Designing an antibody Fv against Acetobacter YjgF

The target is the translation initiation inhibitor YjgF from Acetobacter.

Target sequence: MTQKQQADRALVKQHTPHLKHITGGFVLSGITAPHIKGLDMAEQCRAALEQGVELLAKQGHALHDVTHILCTVADAENFPSCFPVFRQFFPSISPTMTLMWLKDAPSSQPKIIFELVVQEEMLEAQEEDYAF

Starting Fv, numbered sequentially along each chain: VH: EVQLQESGPSLVKPSQTLSLTCSVTGDSSSFNFWSWIRKFPGNKLEYMGYIFQGDITYYHPSLKSRISITRDTSKNQHYLQLSSVTTEDTATYYCANFFTDYWGEGTLVTVSA VL: DIVLTQSPATLSVTPGDSVSLSCRASQSVSNYLHWYQQKSHESPRLLIKYASESASGIPSRFSGSGSGTDFTLSINSVETEDFGMYFCQQERSVTYTFGGGTKLEIK

The two are predicted to dock like this:
């Protein structure tokens, strides 16, 4: 009983949105559709990005401020169905994007998970890093 | 403002590979999402496939064994290759940007012996 | 593949008439349905995106409606530059498809 409860908690925490401060910005991780049952790839993608917009607004930001997206995909065959959704949410920006593919994900896992990175580059700090 | 221009041969022999280039000019700061579409005689349109950021491609199932879409971001170009063509591949070929809804002028390719 | 059936195949009208063009999908495409215009010797031009949103620079006489499987493009007071082909296109599935088109011609 406790092992299943612990696994369920780890699963929920893995897919619960959380903020991490980094040098010059922050990362919003664990962004998924709040409710995944019965939703296909495009529907989960839309719901996750809508949640991302809300969470960014709480930090005083918008999708335009996102500099990098990590997109973790559990349903690779249907990933292209997200492209019209991406077009609606990112019509004129070019964040860099990293894609990670999950193999054999169970149906209880989100089909898509976002990390949104907002980072302001510090030129002086980067120059010192390169000097080493 | 984005402009697209298709280039390549207008006549290709059966069994050869059709190769077309799409050249893009102007500001295209959106996600790189480039498409190829063709219009057959009789006004039928077919979405052939597309290439997305990170070189992720999708190809129409009927073309999957014969089609390749690639890109060279340093030249602002993307390419269509269609192997083993037949006369049924005669069409006007368009490139398009999915995000900004710009289409090229189109180029007629005839497949004939 | 999702089949899009457009009707009528040809619509003959006098400038100033108002018309409606139909597009029916073989299964739901939600609002991922777009309308294109193609005049002779020109490339397709996006008119309406996501069923009802006007594309940039499109005259207000063009409007779209519908959701799911049944969609309509309306042209209020047809002008002489409006004659040509009209196509619907869906992107709900990974395999994008076009309808067979409606030809709008002068009566």
């Amino acid at each position: 009983m406790t092992q299943k409860q612990q696994a369920d908690r780890a699963l929920v925490k893995q897919h619960t949105p959380h903020l991490k401060h980094i040098t010059g910005g922050f990362v919003l991780s664990g962004i998924t559709a709040p409710h995944i049952k019965g939703l296909d790839m495009a529907e989960q993608c839309r719901a996750a990005l809508e949640q991302g917009v809300e969470l960014l607004a709480k930090q005083g930001h918008a999708l335009h401020d996102v500099t990098h997206i990590l997109c973790t995909v559990a349903d690779a065959e249907n990933f292209p169905s997200c492209f019209p959704v991406f077009r609606q949410f990112f019509p004129s920006i070019s964040p860099t994007m990293t894609l990670m593919w999950l193999k054999d994900a169970p149906s209880s896992q989100p089909k898509i998970i976002f990390e949104l990175v907002v980072q302001e580059e510090m030129l002086e700090a980067q120059e010192e890093d390169y000097a080493f | 403002e984005v402009q697209l221009q298709e280039s390549g041969p207008s006549l290709v022999k059966p069994s050869q590979t059709l190769s077309l280039t799409c050249s893009v000019t102007g500001d295209s700061s959106s996600f790189n999402f480039w498409s190829w579409i063709r219009k057959f005689p009789g006004n039928k349109l077919e979405y052939m496939g597309y290439i997305f950021q990170g070189d992720i491609t999708y190809y129409h199932p009927s073309l999957k064994s014969r089609i390749s879409i690639t890109r060279d971001t340093s030249k602002n170009q993307h390419y269509l290759q269609l192997s083993s063509v037949t006369t049924e591949d005669t069409a006007t070929y368009y490139c398009a940007n999915f995000f900004t809804d710009y289409w090229g002028e189109g180029t007629l390719v005839t497949v004939s012996a | 593949d999702i089949v899009l059936t457009q009707s009528p195949a040809t619509l003959s009208v006098t400038p100033g008439d108002s018309v409606s063009l139909s597009c029916r999908a073989s299964q739901s495409v939600s609002n991922y349905l777009h309308w294109y215009q193609q005049k002779s010797h020109e490339s397709p031009r996006l008119l309406i995106k996501y069923a009802s949103e006007s594309a940039s620079g499109i005259p207000s006489r063009f409007s779209g409606s519908g959701s799911g499987t049944d969609f309509t493009l309306s042209i209020n007071s047809v002008e002489t530059e409006d004659f040509g082909m009209y196509f619907c296109q869906q992107e709900r599935s990974v395999t994008y498809t076009f309808g067979g088109g409606t030809k709008l011609e002068i009566k």

Every structure and outcome here comes from computation, and none has been measured in an experiment.

Round 1. We begin with heavy-chain F33->Y in CDR-H1, where the phenylalanine rests against the target's F83. Carrying this change, the binder is predicted to bind about as well as the starting design, which remains our template, the best design so far. The tyrosine keeps the contact with F83. Elsewhere, heavy-chain F52 reaches the target's F79 and L99, and light-chain E53 hydrogen-bonds to its Q88, with no net benefit. The added hydroxyl finds no partner, which may be why it matters so little.

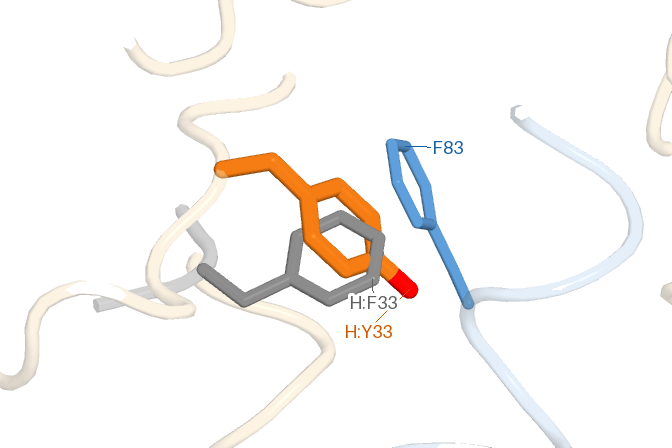
Heavy-chain F33->Y beside the target's F83, with the old side chain in gray, the new one in orange and target residues in blue. These views use one predicted model apiece and draw its polar contacts as dashes; the discussion ignores those that don't recur across predictions.

Round 2. Next comes light-chain E91->Y in CDR-L3. The glutamate lies against the target's P84 and forms a salt bridge with its R87. Our calculations indicate that the change strongly disfavors complex formation, so we keep the template. The tyrosine still touches P84, but the salt bridge is gone, the binder shifts, and light-chain Y50 loses its own hydrogen bond to R87. New contacts from heavy-chain F52 to the target's F79 and W101 do not make up for this. A bulky, neutral ring is probably a poor substitute for an acid beside this arginine.

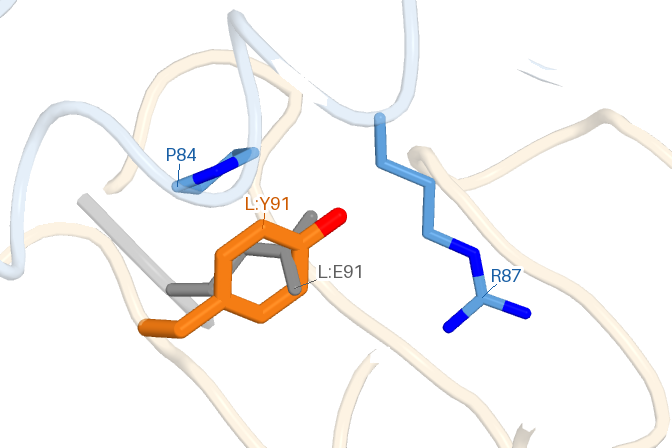
Light-chain E91->Y with the target's P84 and R87.

Round 3. Now we make three heavy-chain changes together: F33->A, F52->K in CDR-H2 and F99->Y in CDR-H3. The first two phenylalanines touch the target's F83, and the third meets its F86 and R87. If these changes go ahead, the template is expected to be by far the better binder, so it stays. The variant cannot be placed reliably on the target, which leaves no new contacts to read. Taking two rings away from F83 and putting a charge there is a plausible cause, but we cannot separate the three changes.

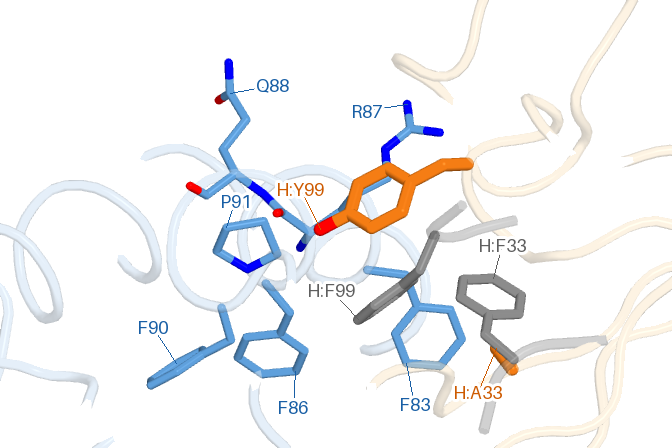
Heavy-chain F99->Y and F33->A, with the variant laid onto the earlier design's pose, near the target's F83, F86 and R87.

Round 4. Here we combine heavy-chain F33->Q, heavy-chain F98->L in CDR-H3 and light-chain E91->D. F33 touches the target's F83, while F98 lies against its P84 and R87 and makes a backbone hydrogen bond to R87. E91 has the P84 contact and the R87 salt bridge. Next to the template, this variant is predicted to bind the target better, and it becomes the new template. Q33 still meets F83, L98 retains just the backbone bond, and D91 touches P84 without a salt bridge in this model. These contacts do not explain the gain. Smaller side chains may let the loops settle more comfortably, but no single change can take the credit.

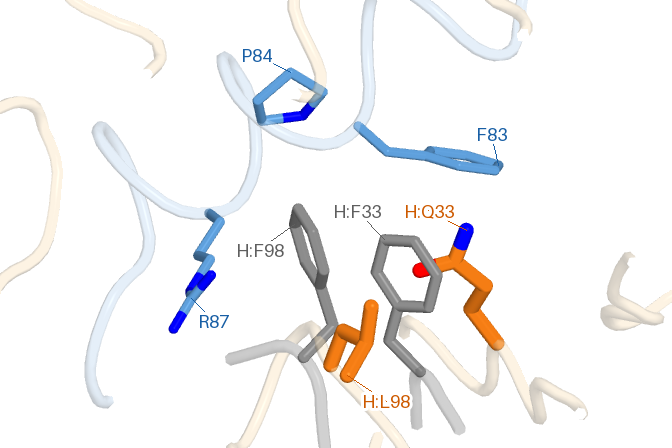
Heavy-chain F98->L and F33->Q with the target's F83, P84 and R87.

Round 5. We try heavy-chain S30->P and F52->W with light-chain D91->Y. In the template, S30 of CDR-H1 hydrogen-bonds to the backbone of the target's P95, F52 sits against its F83, and D91 against its P84. With these changes, the binder is predicted to bind far worse than the template, which we retain. No trustworthy arrangement of the complex emerges. Proline cannot donate a hydrogen bond, tryptophan needs more room, and tyrosine at light-chain 91 has already fared badly alone, so any of them could contribute.

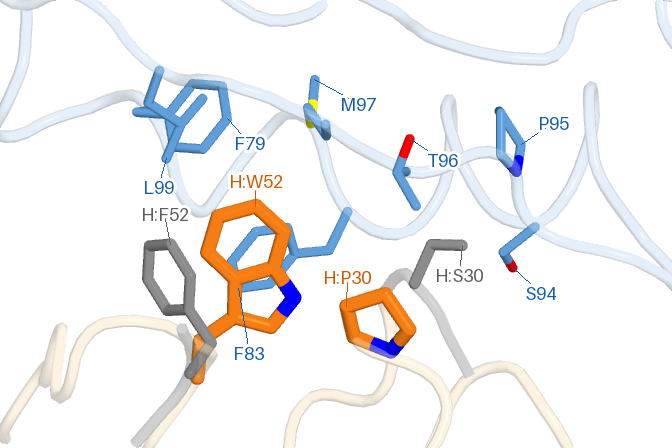
Heavy-chain F52->W and S30->P near target residues including F79, F83, P95 and M97.

Round 6. We turn to light-chain Y32->K in CDR-L1 and Y50->F in CDR-L2. Y32 covers the target's P84 and V85, while Y50 leans on its Q88 and hydrogen-bonds to the backbone of P84 and Q88. The calculations suggest that this pair strongly disfavors binding, and the template stands. Where the variant would sit is uncertain. The lysine removes a ring and brings positive charge near the target's R46, which could be repulsive, although this round alone cannot assign the blame.

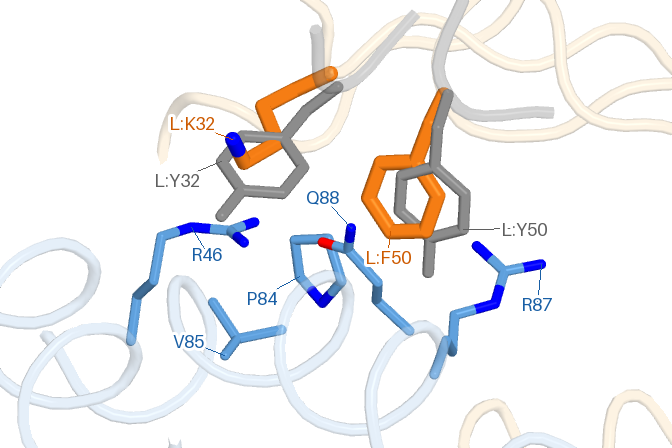
Light-chain Y50->F and Y32->K with the target's R46, P84, V85, R87 and Q88.

Round 7. The next change is heavy-chain Q33->E, at the glutamine that touches the target's F83. If we make it, the template is predicted to remain the better binder, so we leave it out. The glutamate touches F83 too, and the contacts show no difference. Since the two side chains have nearly the same shape, the likely cost is burying a charge against a nonpolar ring.

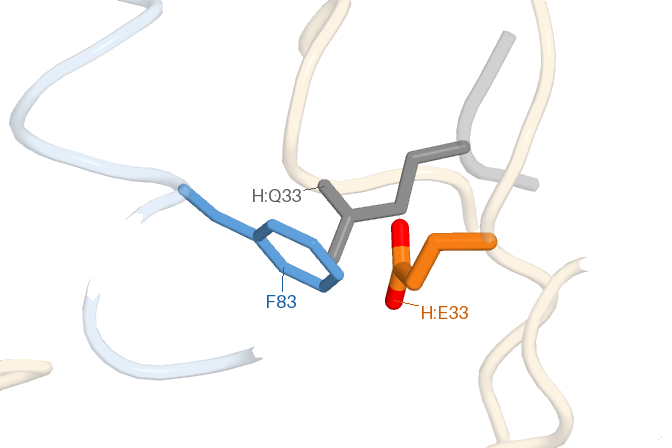
Heavy-chain Q33->E beside the target's F83.

Round 8. Now consider heavy-chain F31->W in CDR-H1, where the phenylalanine meets the target's F86, F90 and M97. Compared with the template, the variant binds better in the prediction, and we carry it forward. The tryptophan keeps those neighbors, extends to the target's I69, S94 and P95, and hydrogen-bonds to the backbone of P95. The larger indole seems to fill this mostly hydrophobic pocket more completely, and its ring NH offers a donor that phenylalanine lacks.

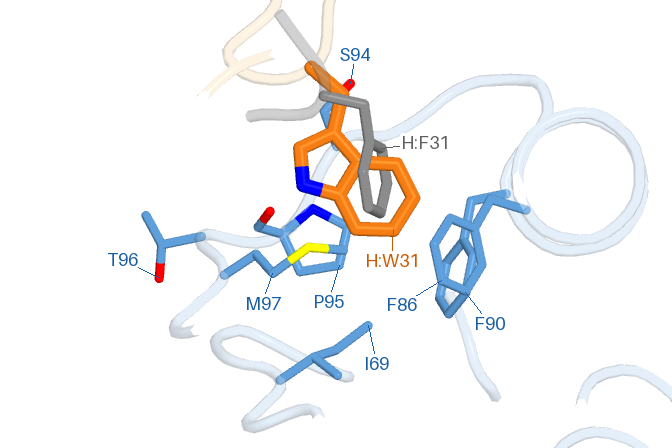
Heavy-chain F31->W among target residues including I69, F86, F90, S94, P95 and M97.

Round 9. We pair light-chain N31->D in CDR-L1 with light-chain Y50->F. N31 only grazes the target's Q88, and Y50 has its contact with Q88 and its bonds to the target's backbone. Carrying both changes, the binder is predicted to outdo the template and takes its place. D31 forms a salt bridge with the target's R46 and a hydrogen bond to Q88, while F50 gives up the backbone bonds and lies against R87 and Q88. Light-chain Y32 also engages Q88, and heavy-chain I56 reaches the target's F83. Charge pairing with R46 is an appealing explanation, though neither change is tested alone. F50 is evidently acceptable here, which points toward the lysine as the trouble in round 6.

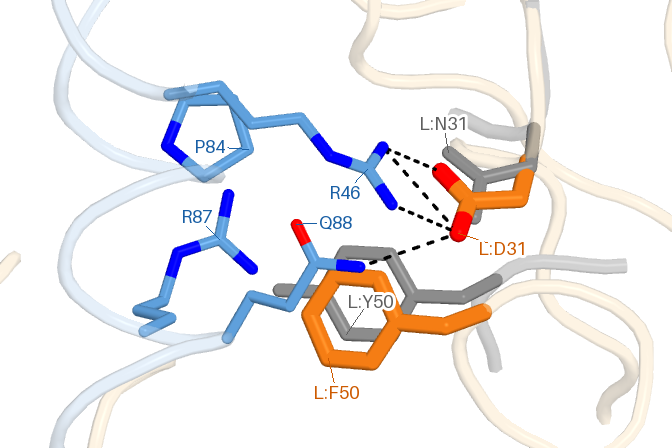
Light-chain Y50->F and N31->D with the target's R46, P84, R87 and Q88.

Round 10. We take heavy-chain W31->V together with light-chain F50->W. W31 occupies the target's pocket around F86, F90 and M97, and F50 rests on its R87 and Q88. Our calculations indicate that these changes strongly disfavor the complex, so the template is unchanged. V31 makes no lasting contact, W50 touches P84 and Q88, and the binder shifts. Heavy-chain L98 gains a backbone bond to R87, but heavy-chain S30 and Q33 lose the hydrogen bonds they make in the template, to the target's S94 and R87. Valine is probably too short for the pocket, though the bulk of W50 may also matter.

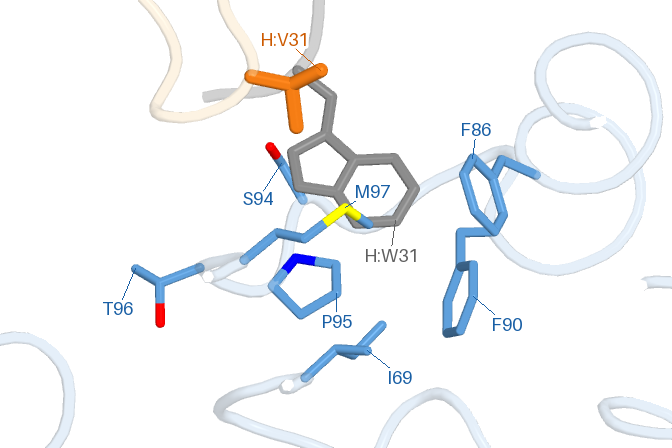
Heavy-chain W31->V near target residues including I69, F86, F90, P95 and M97.

Round 11. With heavy-chain W31->F, we restore the original residue in place of the indole that fills the pocket and bonds to the target's P95. If this goes ahead, the template is expected to be much the better binder, and we keep it. F31 now has no consistent contact with the target. The bonds from heavy-chain S30 and Q33 vanish again, and heavy-chain I56 leaves the target's F83, despite some new contact from CDR-H3. Phenylalanine did reach the pocket in earlier designs, so the present interface may have come to depend on tryptophan as an anchor.

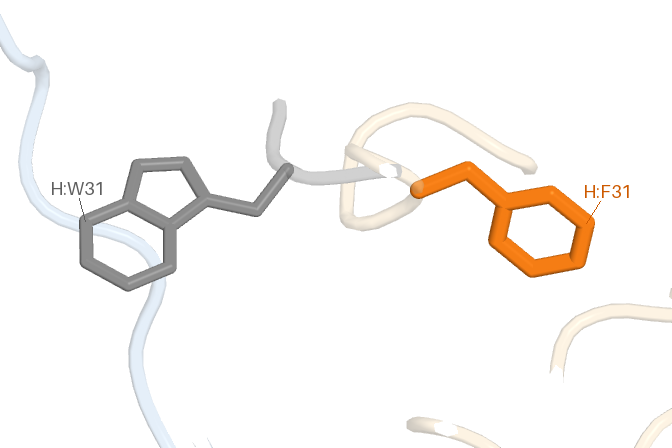
Heavy-chain W31->F, with the old binder laid onto the new pose and no target residue near enough to be drawn.

Round 12. We change heavy-chain Q33->F and heavy-chain Y50->F in CDR-H2. Q33 touches the target's F83 and hydrogen-bonds to its R87, while Y50 lies against its P80 and F83. Next to the template, the variant is predicted to bind far worse, and it is set aside. Both phenylalanines preserve the nonpolar contacts, but F33 cannot bond to R87. Heavy-chain L98 trades its packing against R87 for a backbone bond, and light-chain D31 loses its bond to the target's Q88. The polar network seems disturbed, but we cannot say how much is due to each change.

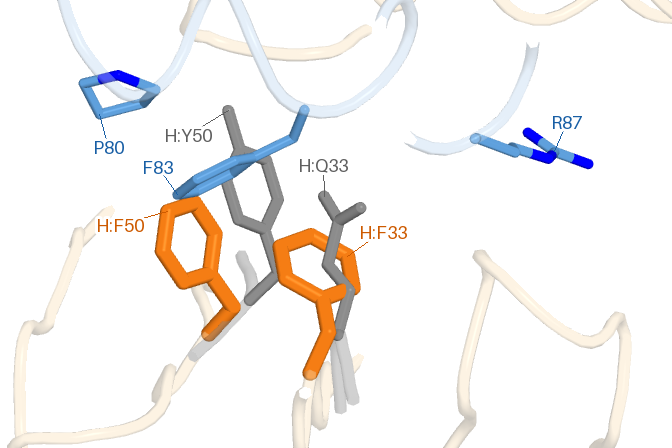
Heavy-chain Y50->F and Q33->F with the target's P80, F83 and R87.

Round 13. Heavy-chain W31->H places another nitrogen-bearing ring where tryptophan spans the target's pocket from I69 to P95. With histidine, the binder is predicted to bind worse than the template, which therefore stays. H31 merely brushes the target's S94. Heavy-chain Q33 loses F83 and R87, and heavy-chain I56 loses F83 as well. A ring NH is apparently not enough without the reach and hydrophobic surface of the indole.

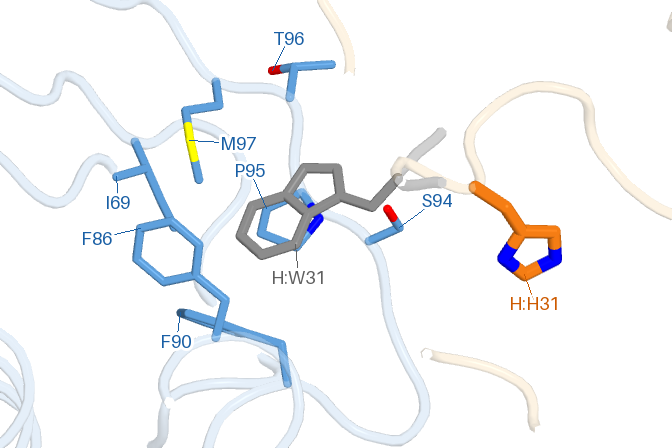
Heavy-chain W31->H near target residues including F86, F90, S94, P95 and M97.

Round 14. We make light-chain F50->L, at the ring lying against the target's R87 and Q88. The calculations find this change roughly neutral toward complex formation, so the template keeps its phenylalanine. Leucine touches only Q88, while light-chain D31 loses its hydrogen bond to that residue and light-chain Y32 its packing there. Those contacts seem to count for little, and a medium-sized nonpolar side chain appears sufficient.

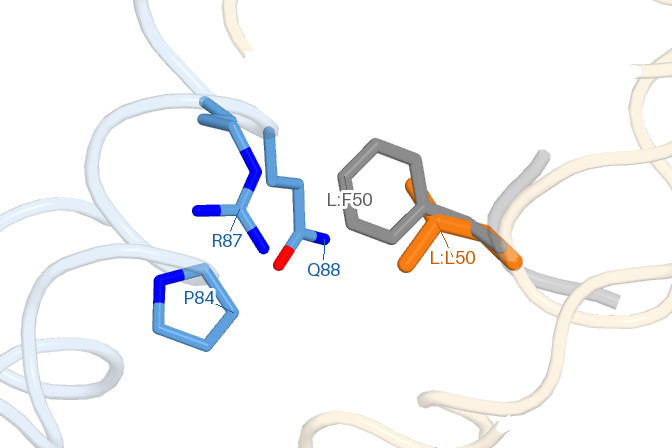
Light-chain F50->L with the target's P84, R87 and Q88.

The best design overall is the template from round 9, carrying heavy-chain F31->W, F33->Q and F98->L with light-chain N31->D, Y50->F and E91->D. It is predicted to bind far better than the starting Fv, and its interface is modelled with confidence.

Final sequence: VH: EVQLQESGPSLVKPSQTLSLTCSVTGDSSSWNQWSWIRKFPGNKLEYMGYIFQGDITYYHPSLKSRISITRDTSKNQHYLQLSSVTTEDTATYYCANLFTDYWGEGTLVTVSA VL: DIVLTQSPATLSVTPGDSVSLSCRASQSVSDYLHWYQQKSHESPRLLIKFASESASGIPSRFSGSGSGTDFTLSINSVETEDFGMYFCQQDRSVTYTFGGGTKLEIK

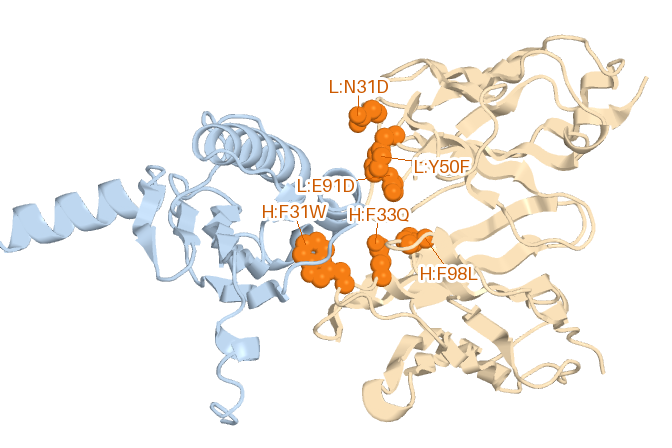
The whole final complex, with the target in pale blue, the binder in pale orange and the side chains that differ from the start as orange spheres.

So what does this target want? The predictions most clearly favor tryptophan at heavy-chain 31, filling the pocket lined by the target's I69, F86, F90, P95 and M97 and bonding to its backbone. Alongside it, they favor a hydrophobic cover over the target's F79, P80, F83 and F86, supplied by heavy-chain Y50, F52, I56 and F99, although those positions are never tested singly. At heavy-chain 33, the favored design has a neutral glutamine that can touch F83 and bond to R87.

On the light-chain side, the predictions favor complementary charges: in the final model, D31 pairs with the target's R46, D91 with its R87, and R92 with its D40. Light-chain Y32 covers the target's P84 and V85, and light-chain 50 accepts phenylalanine or leucine. The predictions argue against smaller side chains at heavy-chain 31, glutamate at heavy-chain 33 and tyrosine at light-chain 91. More tentatively, since the evidence comes from combined changes, they also discourage stripping the rings from around F83 or placing a lysine near R46.